Client: The site on this cyanobacterial mitomycin resistance protein mixes exposed aromatic and aliphatic side chains with arginines, a lysine and aspartates, spread over helices and a loop. How can an antibody Fv cover the greasy parts while satisfying the charges?

The target sequence is: MQKPLNEVKKLEDLPNIGKAISADLRSIGIDSPNQLKLREPLDIFNELASVMWHRHDPCLLDSLISAKRFLNGEAAQPWWHYTDERRILLKSYAKEKRNIEI

The starting Fv is: VH: EVQLQQPGPVLVKPGPSVKISCKASGFTFTSYSMHWVKQSHGKSLEWIGLVSPGLGMTYYNQQFKGKATLTVDTSSSTAYMDLNSLTSEDSAVYYCTRVDLIDDLLDVWGTGTTVTVSS VL: QIVLTQSPALMAASPGEKVTITCSVSSSVETDSLHWYQQKSETSPKPWIYGASNLVSGVPVRFSGSGSGTSYSLTISSMEAEDAATYYCQQGSGGPVTFGGGTKLEIK

Predicted structure:
Amino acid sequence: MQKPLNEVKKLEDLPNIGKAISADLRSIGIDSPNQLKLREPLDIFNELASVMWHRHDPCLLDSLISAKRFLNGEAAQPWWHYTDERRILLKSYAKEKRNIEI
Amino acid sequence: EVQLQQPGPVLVKPGPSVKISCKASGFTFTSYSMHWVKQSHGKSLEWIGLVSPGLGMTYYNQQFKGKATLTVDTSSSTAYMDLNSLTSEDSAVYYCTRVDLIDDLLDVWGTGTTVTVSS
Amino acid sequence: QIVLTQSPALMAASPGEKVTITCSVSSSVETDSLHWYQQKSETSPKPWIYGASNLVSGVPVRFSGSGSGTSYSLTISSMEAEDAATYYCQQGSGGPVTFGGGTKLEIK
Repeated sequence: MQKPLNEVKKLEDLPNIGKAISADLRSIGIDSPNQLKLREPLDIFNELASVMWHRHDPCLLDSLISAKRFLNGEAAQPWWHYTDERRILLKSYAKEKRNIEI
Repeated sequence: EVQLQQPGPVLVKPGPSVKISCKASGFTFTSYSMHWVKQSHGKSLEWIGLVSPGLGMTYYNQQFKGKATLTVDTSSSTAYMDLNSLTSEDSAVYYCTRVDLIDDLLDVWGTGTTVTVSS
Repeated sequence: QIVLTQSPALMAASPGEKVTITCSVSSSVETDSLHWYQQKSETSPKPWIYGASNLVSGVPVRFSGSGSGTSYSLTISSMEAEDAATYYCQQGSGGPVTFGGGTKLEIK
């Protein structure tokens, strides 16, 4: 059962954020929901990829998108709801990065 | 070099369960999600669900909830699928497969395990 | 649940013929999530075309894919004997992964 936004105190209270993801977030200095809210999901994902083994797992980025949107007031949804958004985000990022490297 | 190795054919009776392994090699097991697919009569493909070894997350096709259980052993880089309460309708070839992050392509397929349920 | 309907279910083509296989989707999907697989007898499916139109590395250039929304196709510009196989479309937009019923392509 998902806690309402005003009852969220720790990372694990967020939708789709369990022990593994919260430990990952803390390993890069994200210790609270407020700190998570200030970060872009793709930036978090890329930072974790540089220090962790999850960089190819699409479920991680889906979960980060879900948590961020919930913190911004949207209803909690299962992580797989965000798969299409994640695909678009990753393809836009890869295209932008290639265009910058001239 | 990237491989997903599954056991050869198994013959089982109706009623009990069977557990099928999927041994990964040539890549970091905890960095990808693993999917399972059923192929009946060598034609129909049905998605069973996925497991994320690194995150401990699962997502099941509604049709397979209660029928299939997906687990992993990260120390041996092995994914497992347990099928319970076997009937003849469970007779099929079962594949594990790896997904490509950017395209969600099922880019590496296991060797397949033929399960035959016969009385 | 999104249903993929492939047509035809079975066809044969002579060497050199143009082959077109279609995949109709019950509701619009992201083009990037529509994929094609080739499966030969007694083997696992192989990725073949991804994101509707991109050839997997090693796939002959005589293959192409097109489409968007609810209508997709795989085309072989000139049939070769090695192209005889069953082809499946697959989508993963917004829910469970689903596959088409397959198109078995035989060589005449």

Consultant: We can take the mutations in turn, comparing each variant with the parent sequence, meaning the best design so far. Every structure and binding effect here is computed, not measured. H: and L: mark the binder's heavy and light chains, target residues have no prefix, and numbering runs sequentially along each chain.

Client: Which direction does binding move with threonine in place of L:Ser93?

Consultant: Nowhere; predicted binding stays about flat, so the parent sequence stands. This CDR-L3 serine hydrogen-bonds to Asp84, whereas threonine only grazes Thr83 and Arg87. A new backbone hydrogen bond from L:Asp32 to Lys91 may offset the loss.

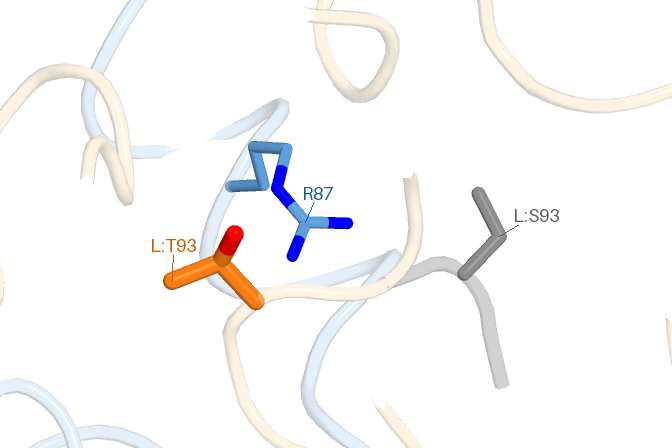
Threonine in place of L:Ser93 near Arg87, with the old binder overlaid on the new pose; close-ups show old side chains gray, new ones orange and target residues blue. Here and below, any dashes link polar atoms that lie close in one sampled model; the text goes by what most predictions agree on, which may be fewer bonds.

Client: Should asparagine in place of H:Tyr59 be considered a gain-of-binding variant?

Consultant: No, it is predicted to be roughly neutral and is not kept. Both residues rest against Trp79 and Trp80, suggesting that this CDR-H2 position can do without an aromatic ring.

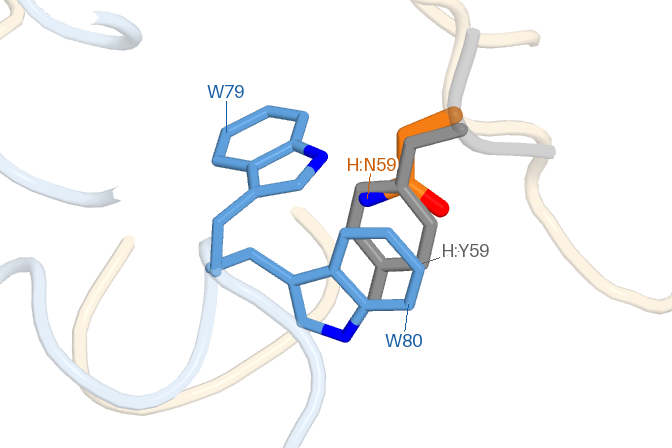
Asparagine in place of H:Tyr59, beside Trp79 and Trp80.

Client: Do valine in place of H:Leu55 and methionine in place of H:Tyr59 make the binder stick better?

Consultant: Yes, predicted binding improves, and this becomes the parent sequence. Valine trades leucine's contacts with Cys59 and Leu60 for Ile21, while flexible methionine stays against both tryptophans. In CDR-H1, H:Thr28 and H:Thr30 engage His54, and H:Thr30 takes over a backbone bond to Asp57 from H:Ser31, though contacts with His56 and Pro58 lapse elsewhere. Neither mutation can be credited alone.

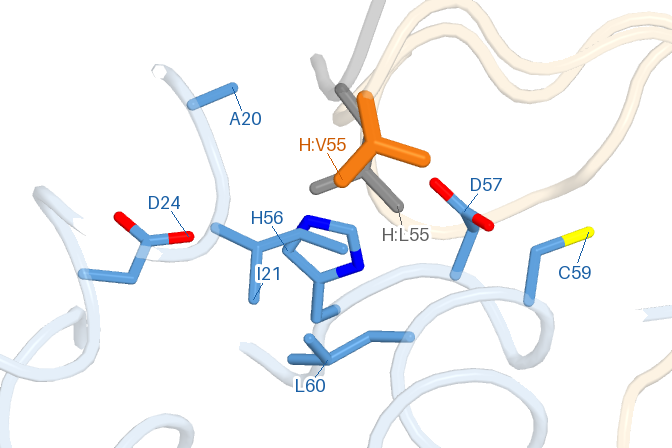
Valine in place of H:Leu55, with Ile21, Cys59 and Leu60.

Client: Which way does binding go with tyrosine in place of H:Ser31?

Consultant: Sharply downward in the prediction, with no reliable binding arrangement, so serine stays. It hydrogen-bonds to the backbone of Arg55, and such a close approach to the target loop probably leaves little room for a ring.

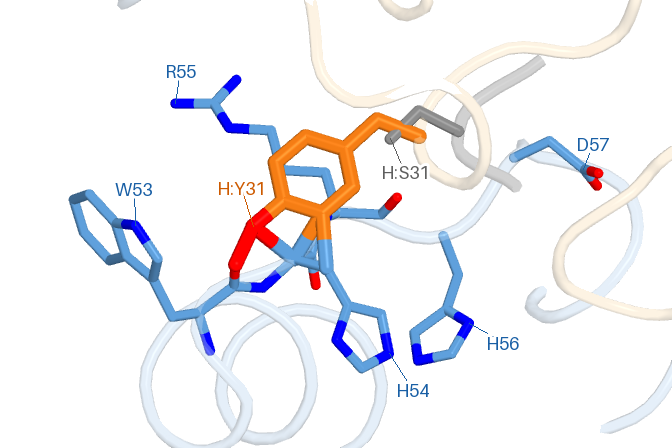
Tyrosine in place of H:Ser31, by the Trp53 to Asp57 stretch.

Client: Is lysine in place of L:Gly94 a gain-of-binding mutation?

Consultant: No, it is predicted to lose binding and is dropped. Glycine's backbone hydrogen-bonds to Asp84; lysine merely brushes that residue, forming no salt bridge despite the opposite charge. The CDR-H1 contacts with His54 also disappear. Glycine may allow a loop shape that lysine disfavors.

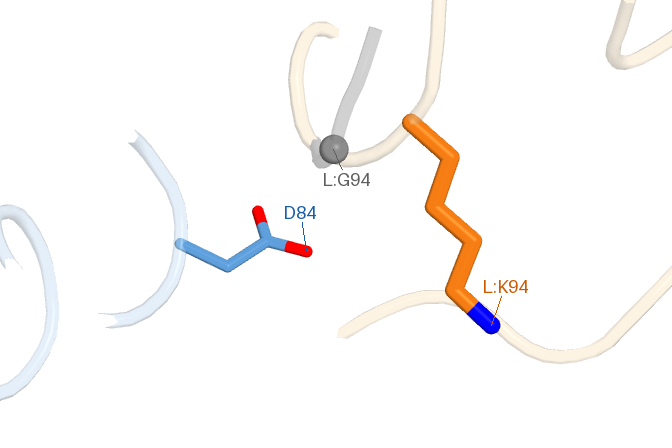
Lysine in place of L:Gly94, near Asp84.

Client: Does tryptophan in place of H:Leu101 tighten binding?

Consultant: Yes, modelled binding improves, and the mutation is carried forward. At this CDR-H3 position, tryptophan retains leucine's contacts with Arg55, Pro58 and Leu90 and extends to Ala94. The broad indole plausibly buries more of this largely nonpolar patch.

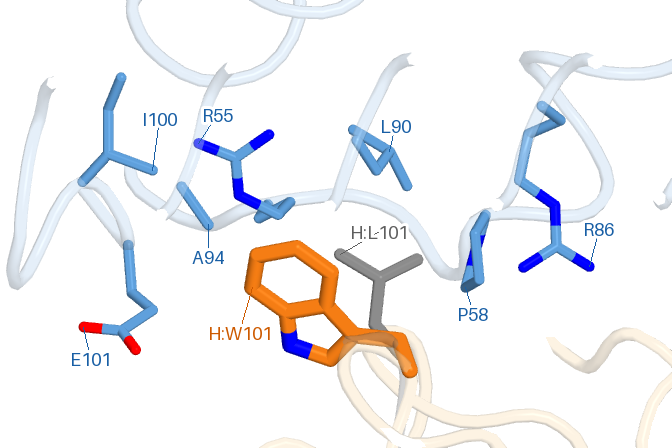
Tryptophan in place of H:Leu101, among Arg55, Pro58, Leu90 and Ala94.

Client: Where does binding move with aspartate in place of H:Ser31, leucine in place of H:Val55 and proline in place of H:Met57?

Consultant: Far downward by prediction, and the variant is discarded. No trustworthy complex emerges, so blame cannot be assigned. Aspartate puts a charge where serine bonds to the Arg55 backbone, and proline constrains CDR-H2 while removing the methionine that covers Cys59, Ser63 and Trp79.

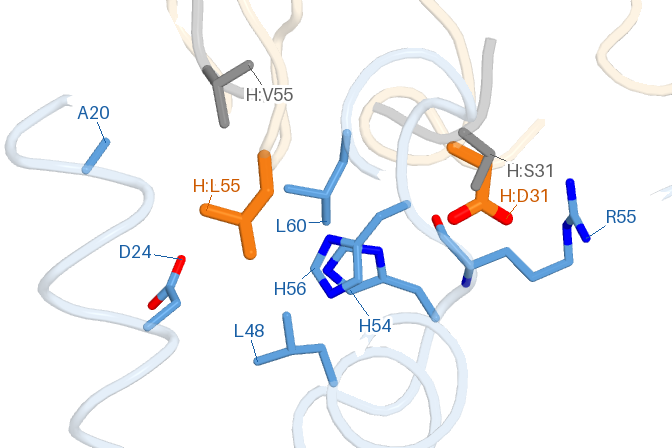
Leucine in place of H:Val55 and aspartate in place of H:Ser31, with Ala20, Arg55, His56 and Leu60.

Client: Is binding gained with glutamate in place of H:Tyr32, arginine in place of H:Pro53 and glutamate in place of H:Ile102?

Consultant: No, predicted binding is much weaker, the docking is uncertain, and none is kept. Tyrosine and proline only skim Asp57, and isoleucine skims Lys91, so lost contacts explain little. The added charges or the missing proline might unsettle the loops.

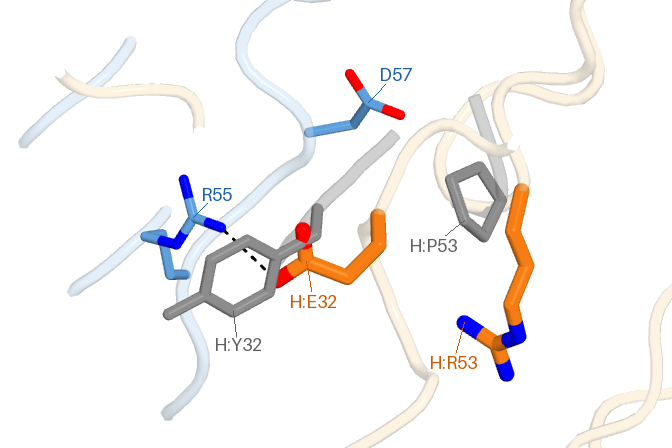
Arginine in place of H:Pro53 and glutamate in place of H:Tyr32, near Arg55 and Asp57.

Client: Does the binder hold better with tyrosine in place of H:Ser33, arginine in place of H:Gly54 and threonine in place of H:Val55?

Consultant: No, it is predicted to bind far worse, without a dependable pose, and is set aside. The small serine and glycine lie at the edge of Asp57, where bulky replacements may not fit. Threonine also brings a hydroxyl to valine's spot against Ala20, Ile21 and His56.

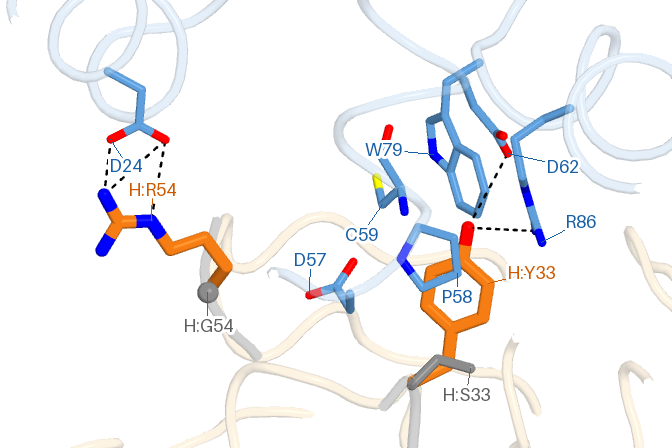
Tyrosine in place of H:Ser33 and arginine in place of H:Gly54, with Asp24, Asp57, Cys59 and Trp79.

Client: What direction does binding take with asparagine in place of H:Gly54, histidine in place of H:Val55 and tryptophan in place of L:Asp32?

Consultant: Steeply downward in the model, so the parent sequence stays. Asparagine makes only glancing contacts, and histidine adds Leu60 and a hydrogen bond to Asp24. Tryptophan lies against Arg87 and Lys91 but forfeits aspartate's salt bridges to them. That may outweigh the gains, even with H:Asp103 now pairing with Lys91, but no mutation is isolated.

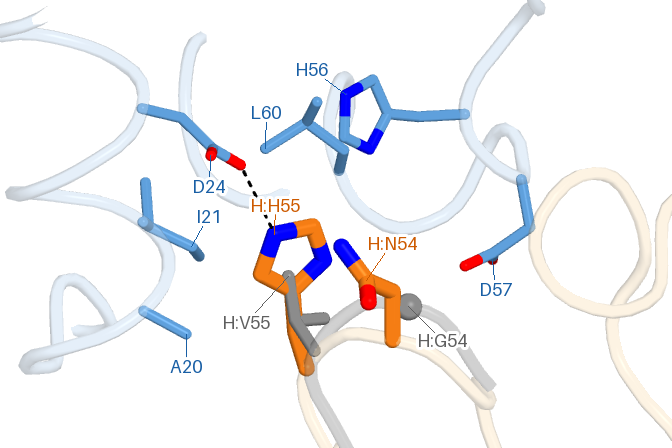
Histidine in place of H:Val55 and asparagine in place of H:Gly54, with Ile21, Asp24, Asp57 and Leu60.

Client: Does asparagine in place of H:Asp104 count as a gain of binding?

Consultant: No, predicted binding falls greatly and no convincing complex remains, so aspartate stays. It forms salt bridges with Arg86 and Arg87 from CDR-H3. Asparagine is similar in size but neutral, which points to the charge as essential.

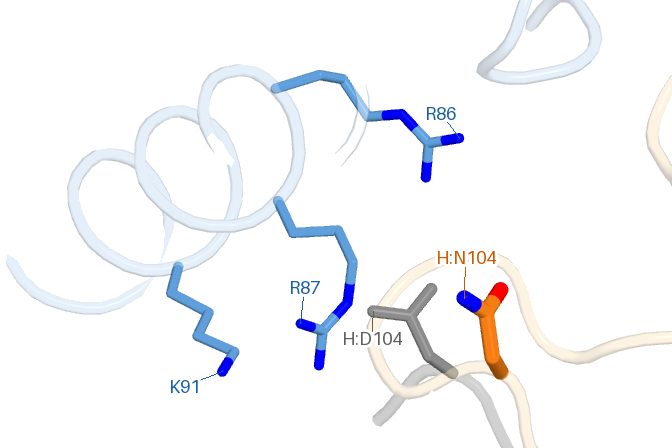
Asparagine in place of H:Asp104, with Arg86, Arg87 and Lys91.

Client: Does glutamate in place of H:Asp104 make it stick better?

Consultant: No, predicted binding worsens, though less severely, and aspartate again stays. Both salt bridges survive, while H:Val55 loses touch with His56. The contacts hardly explain the drop; perhaps the extra methylene shifts the fit.

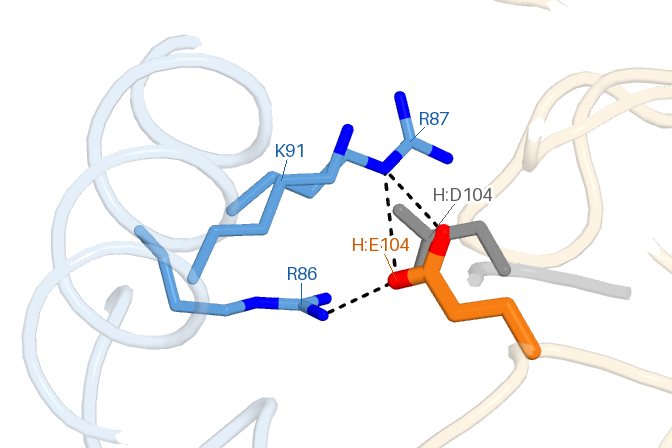
Glutamate in place of H:Asp104, with Arg86, Arg87 and Lys91.

Client: Which way does binding move with tryptophan in place of H:Ser31 and glutamate in place of H:Asp103?

Consultant: Far downward, as computed, with no credible pose; neither is retained. Aspartate has only marginal contact with Lys91 here. Given the tyrosine result at H:Ser31, bulk against the Arg55 backbone is the likelier cause.

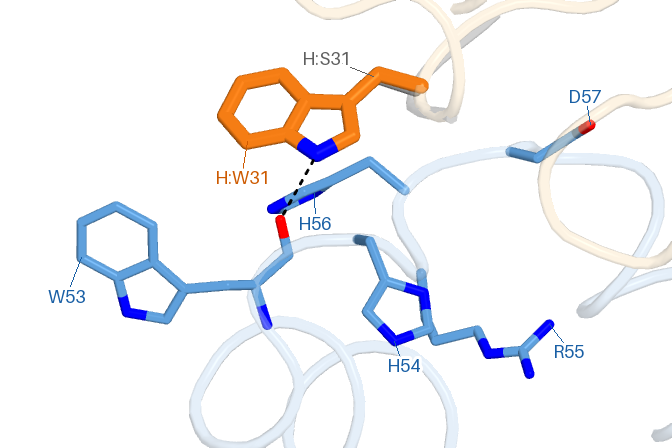
Tryptophan in place of H:Ser31, by the Trp53 to Asp57 stretch.

Client: Do tyrosine in place of H:Thr28, leucine in place of H:Val55 and leucine in place of H:Ile102 make a gain-of-binding variant?

Consultant: Yes, it is predicted to gain binding and becomes the parent sequence. Tyrosine keeps threonine's contact with His54. The restored H:Leu55 holds Ile21 and His56 and exchanges Ala20 for Leu60. H:Leu102 settles against Leu90, Lys91 and Ala94, where isoleucine scarcely reached Lys91. Better nonpolar fit is a reasonable inference, though the credit is shared.

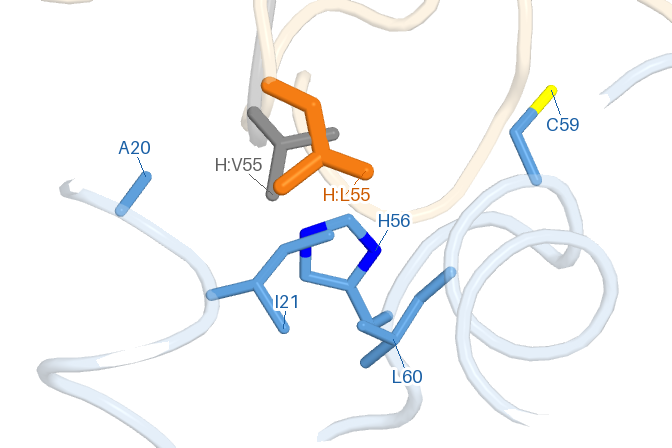
Leucine in place of H:Val55, with Ile21, His56 and Leu60.

Client: Does tyrosine in place of L:Gly92 strengthen binding?

Consultant: Yes, binding is expected to improve, and tyrosine joins the parent sequence. Glycine has no stable target contact, whereas tyrosine leans on Thr83 and its backbone hydrogen-bonds to Arg87. H:Trp101 gains Phe45 and a hydrogen bond to the His56 backbone, and H:Asp103 pairs with Lys91, although CDR-H2 gives up some contact with Cys59 and Trp79. The ring may fill a gap and steady the neighboring CDR-H3.

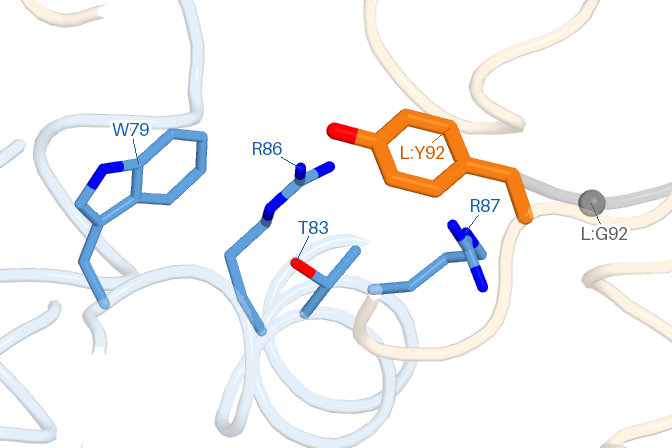
Tyrosine in place of L:Gly92, with Trp79, Thr83, Arg86 and Arg87.

Client: Where does binding go with glutamine in place of H:Tyr28, glycine in place of H:Ser52 and asparagine in place of H:Asp104?

Consultant: Strongly downward in the prediction, so none is adopted. Glutamine lets go of His54, glycine loses serine's hydrogen bond to Asp57, and asparagine still meets Arg87 but bridges neither arginine. That last mutation is very damaging alone in the earlier variant, so it could suffice here.

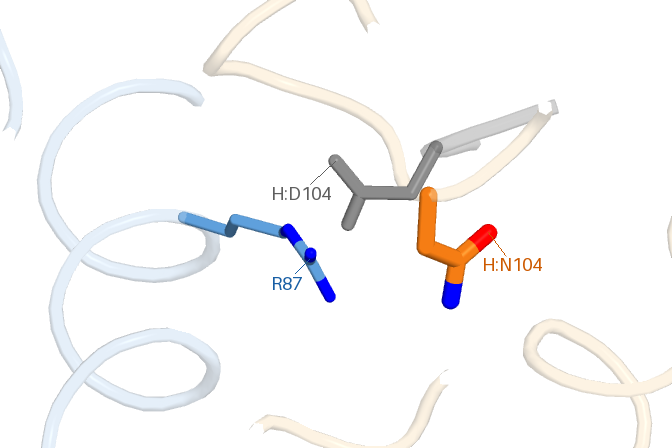
Asparagine in place of H:Asp104 near Arg87, with the old binder overlaid on the new pose.

Client: Should histidine in place of L:Gly95 be considered a gain of binding?

Consultant: No, modelled binding weakens, and glycine stays. Histidine makes fuller contact with Trp80, but L:Tyr92 leaves Thr83 and H:Trp101 loses its bond to His56. New hydrogen bonds to Arg55 and Arg87 apparently fail to compensate.

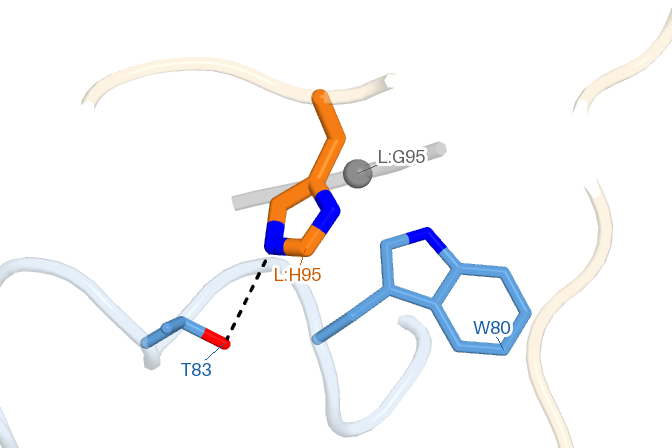
Histidine in place of L:Gly95, near Trp80 and Thr83.

Client: Does the binder stick better with phenylalanine in place of H:Ser31, tyrosine in place of H:Leu102 and arginine in place of L:Ser33?

Consultant: No, predicted binding is far worse, and the parent sequence is retained. Phenylalanine touches His54 but loses the bond to the Arg55 backbone, and tyrosine keeps Ala94 without Leu90. Arginine, where serine sat loosely, pairs with Asp84 but brings a like charge close to Arg87. Any of these could contribute.

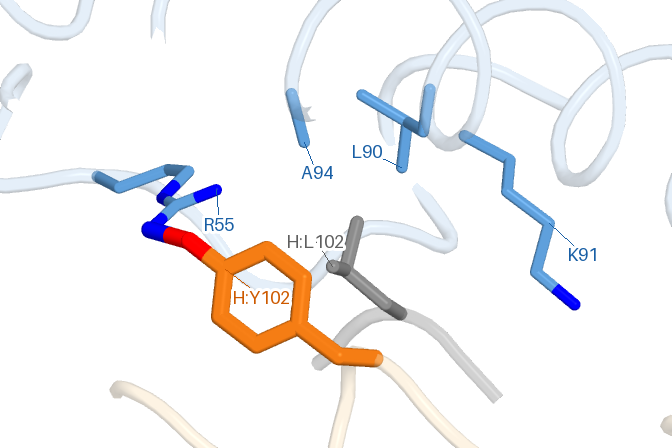
Tyrosine in place of H:Leu102, with Arg55, Leu90, Lys91 and Ala94.

Client: Which design comes out best overall?

Consultant: The one carrying H:Tyr28, H:Met59, H:Trp101, H:Leu102 and L:Tyr92, with H:Leu55 back as it began. Its interface is modelled with confidence, and its predicted binding is far better than the starting design's.

Its sequence is: VH: EVQLQQPGPVLVKPGPSVKISCKASGFYFTSYSMHWVKQSHGKSLEWIGLVSPGLGMTMYNQQFKGKATLTVDTSSSTAYMDLNSLTSEDSAVYYCTRVDWLDDLLDVWGTGTTVTVSS VL: QIVLTQSPALMAASPGEKVTITCSVSSSVETDSLHWYQQKSETSPKPWIYGASNLVSGVPVRFSGSGSGTSYSLTISSMEAEDAATYYCQQYSGGPVTFGGGTKLEIK

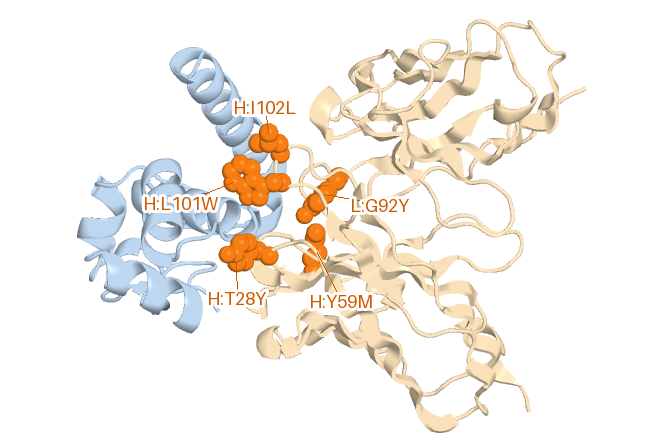
The final complex, with the target pale blue, the binder pale orange and side chains that differ from the start as orange spheres.

Client: So what does this target want from a binder?

Consultant: The predictions favor acids facing its basic helix: above all H:Asp104 against Arg86 and Arg87, with H:Asp103 and L:Asp32 near Lys91. Beside them, they favor hydrophobic bulk, with H:Trp101 over Phe45, Pro58 and Leu90, H:Leu102 against Leu90 and Ala94, and L:Tyr92 on Thr83. Nonpolar side chains at H:Leu55, H:Met57 and H:Met59 cover Ile21, Leu60, Cys59 and the tryptophans, though the last position also tolerates asparagine. Along the His54 to Asp57 loop, small hydrogen-bonding residues suit H:Thr30, H:Ser31 and H:Ser52, with H:Tyr28 resting on His54.

The predictions argue against neutralizing or lengthening H:Asp104, putting an aromatic ring at H:Ser31, or replacing L:Gly94 or L:Gly95 with the larger residues tried. Less certainly, since the evidence comes from combined mutations, they disfavor crowding Asp57 or placing positive charge beside Arg87.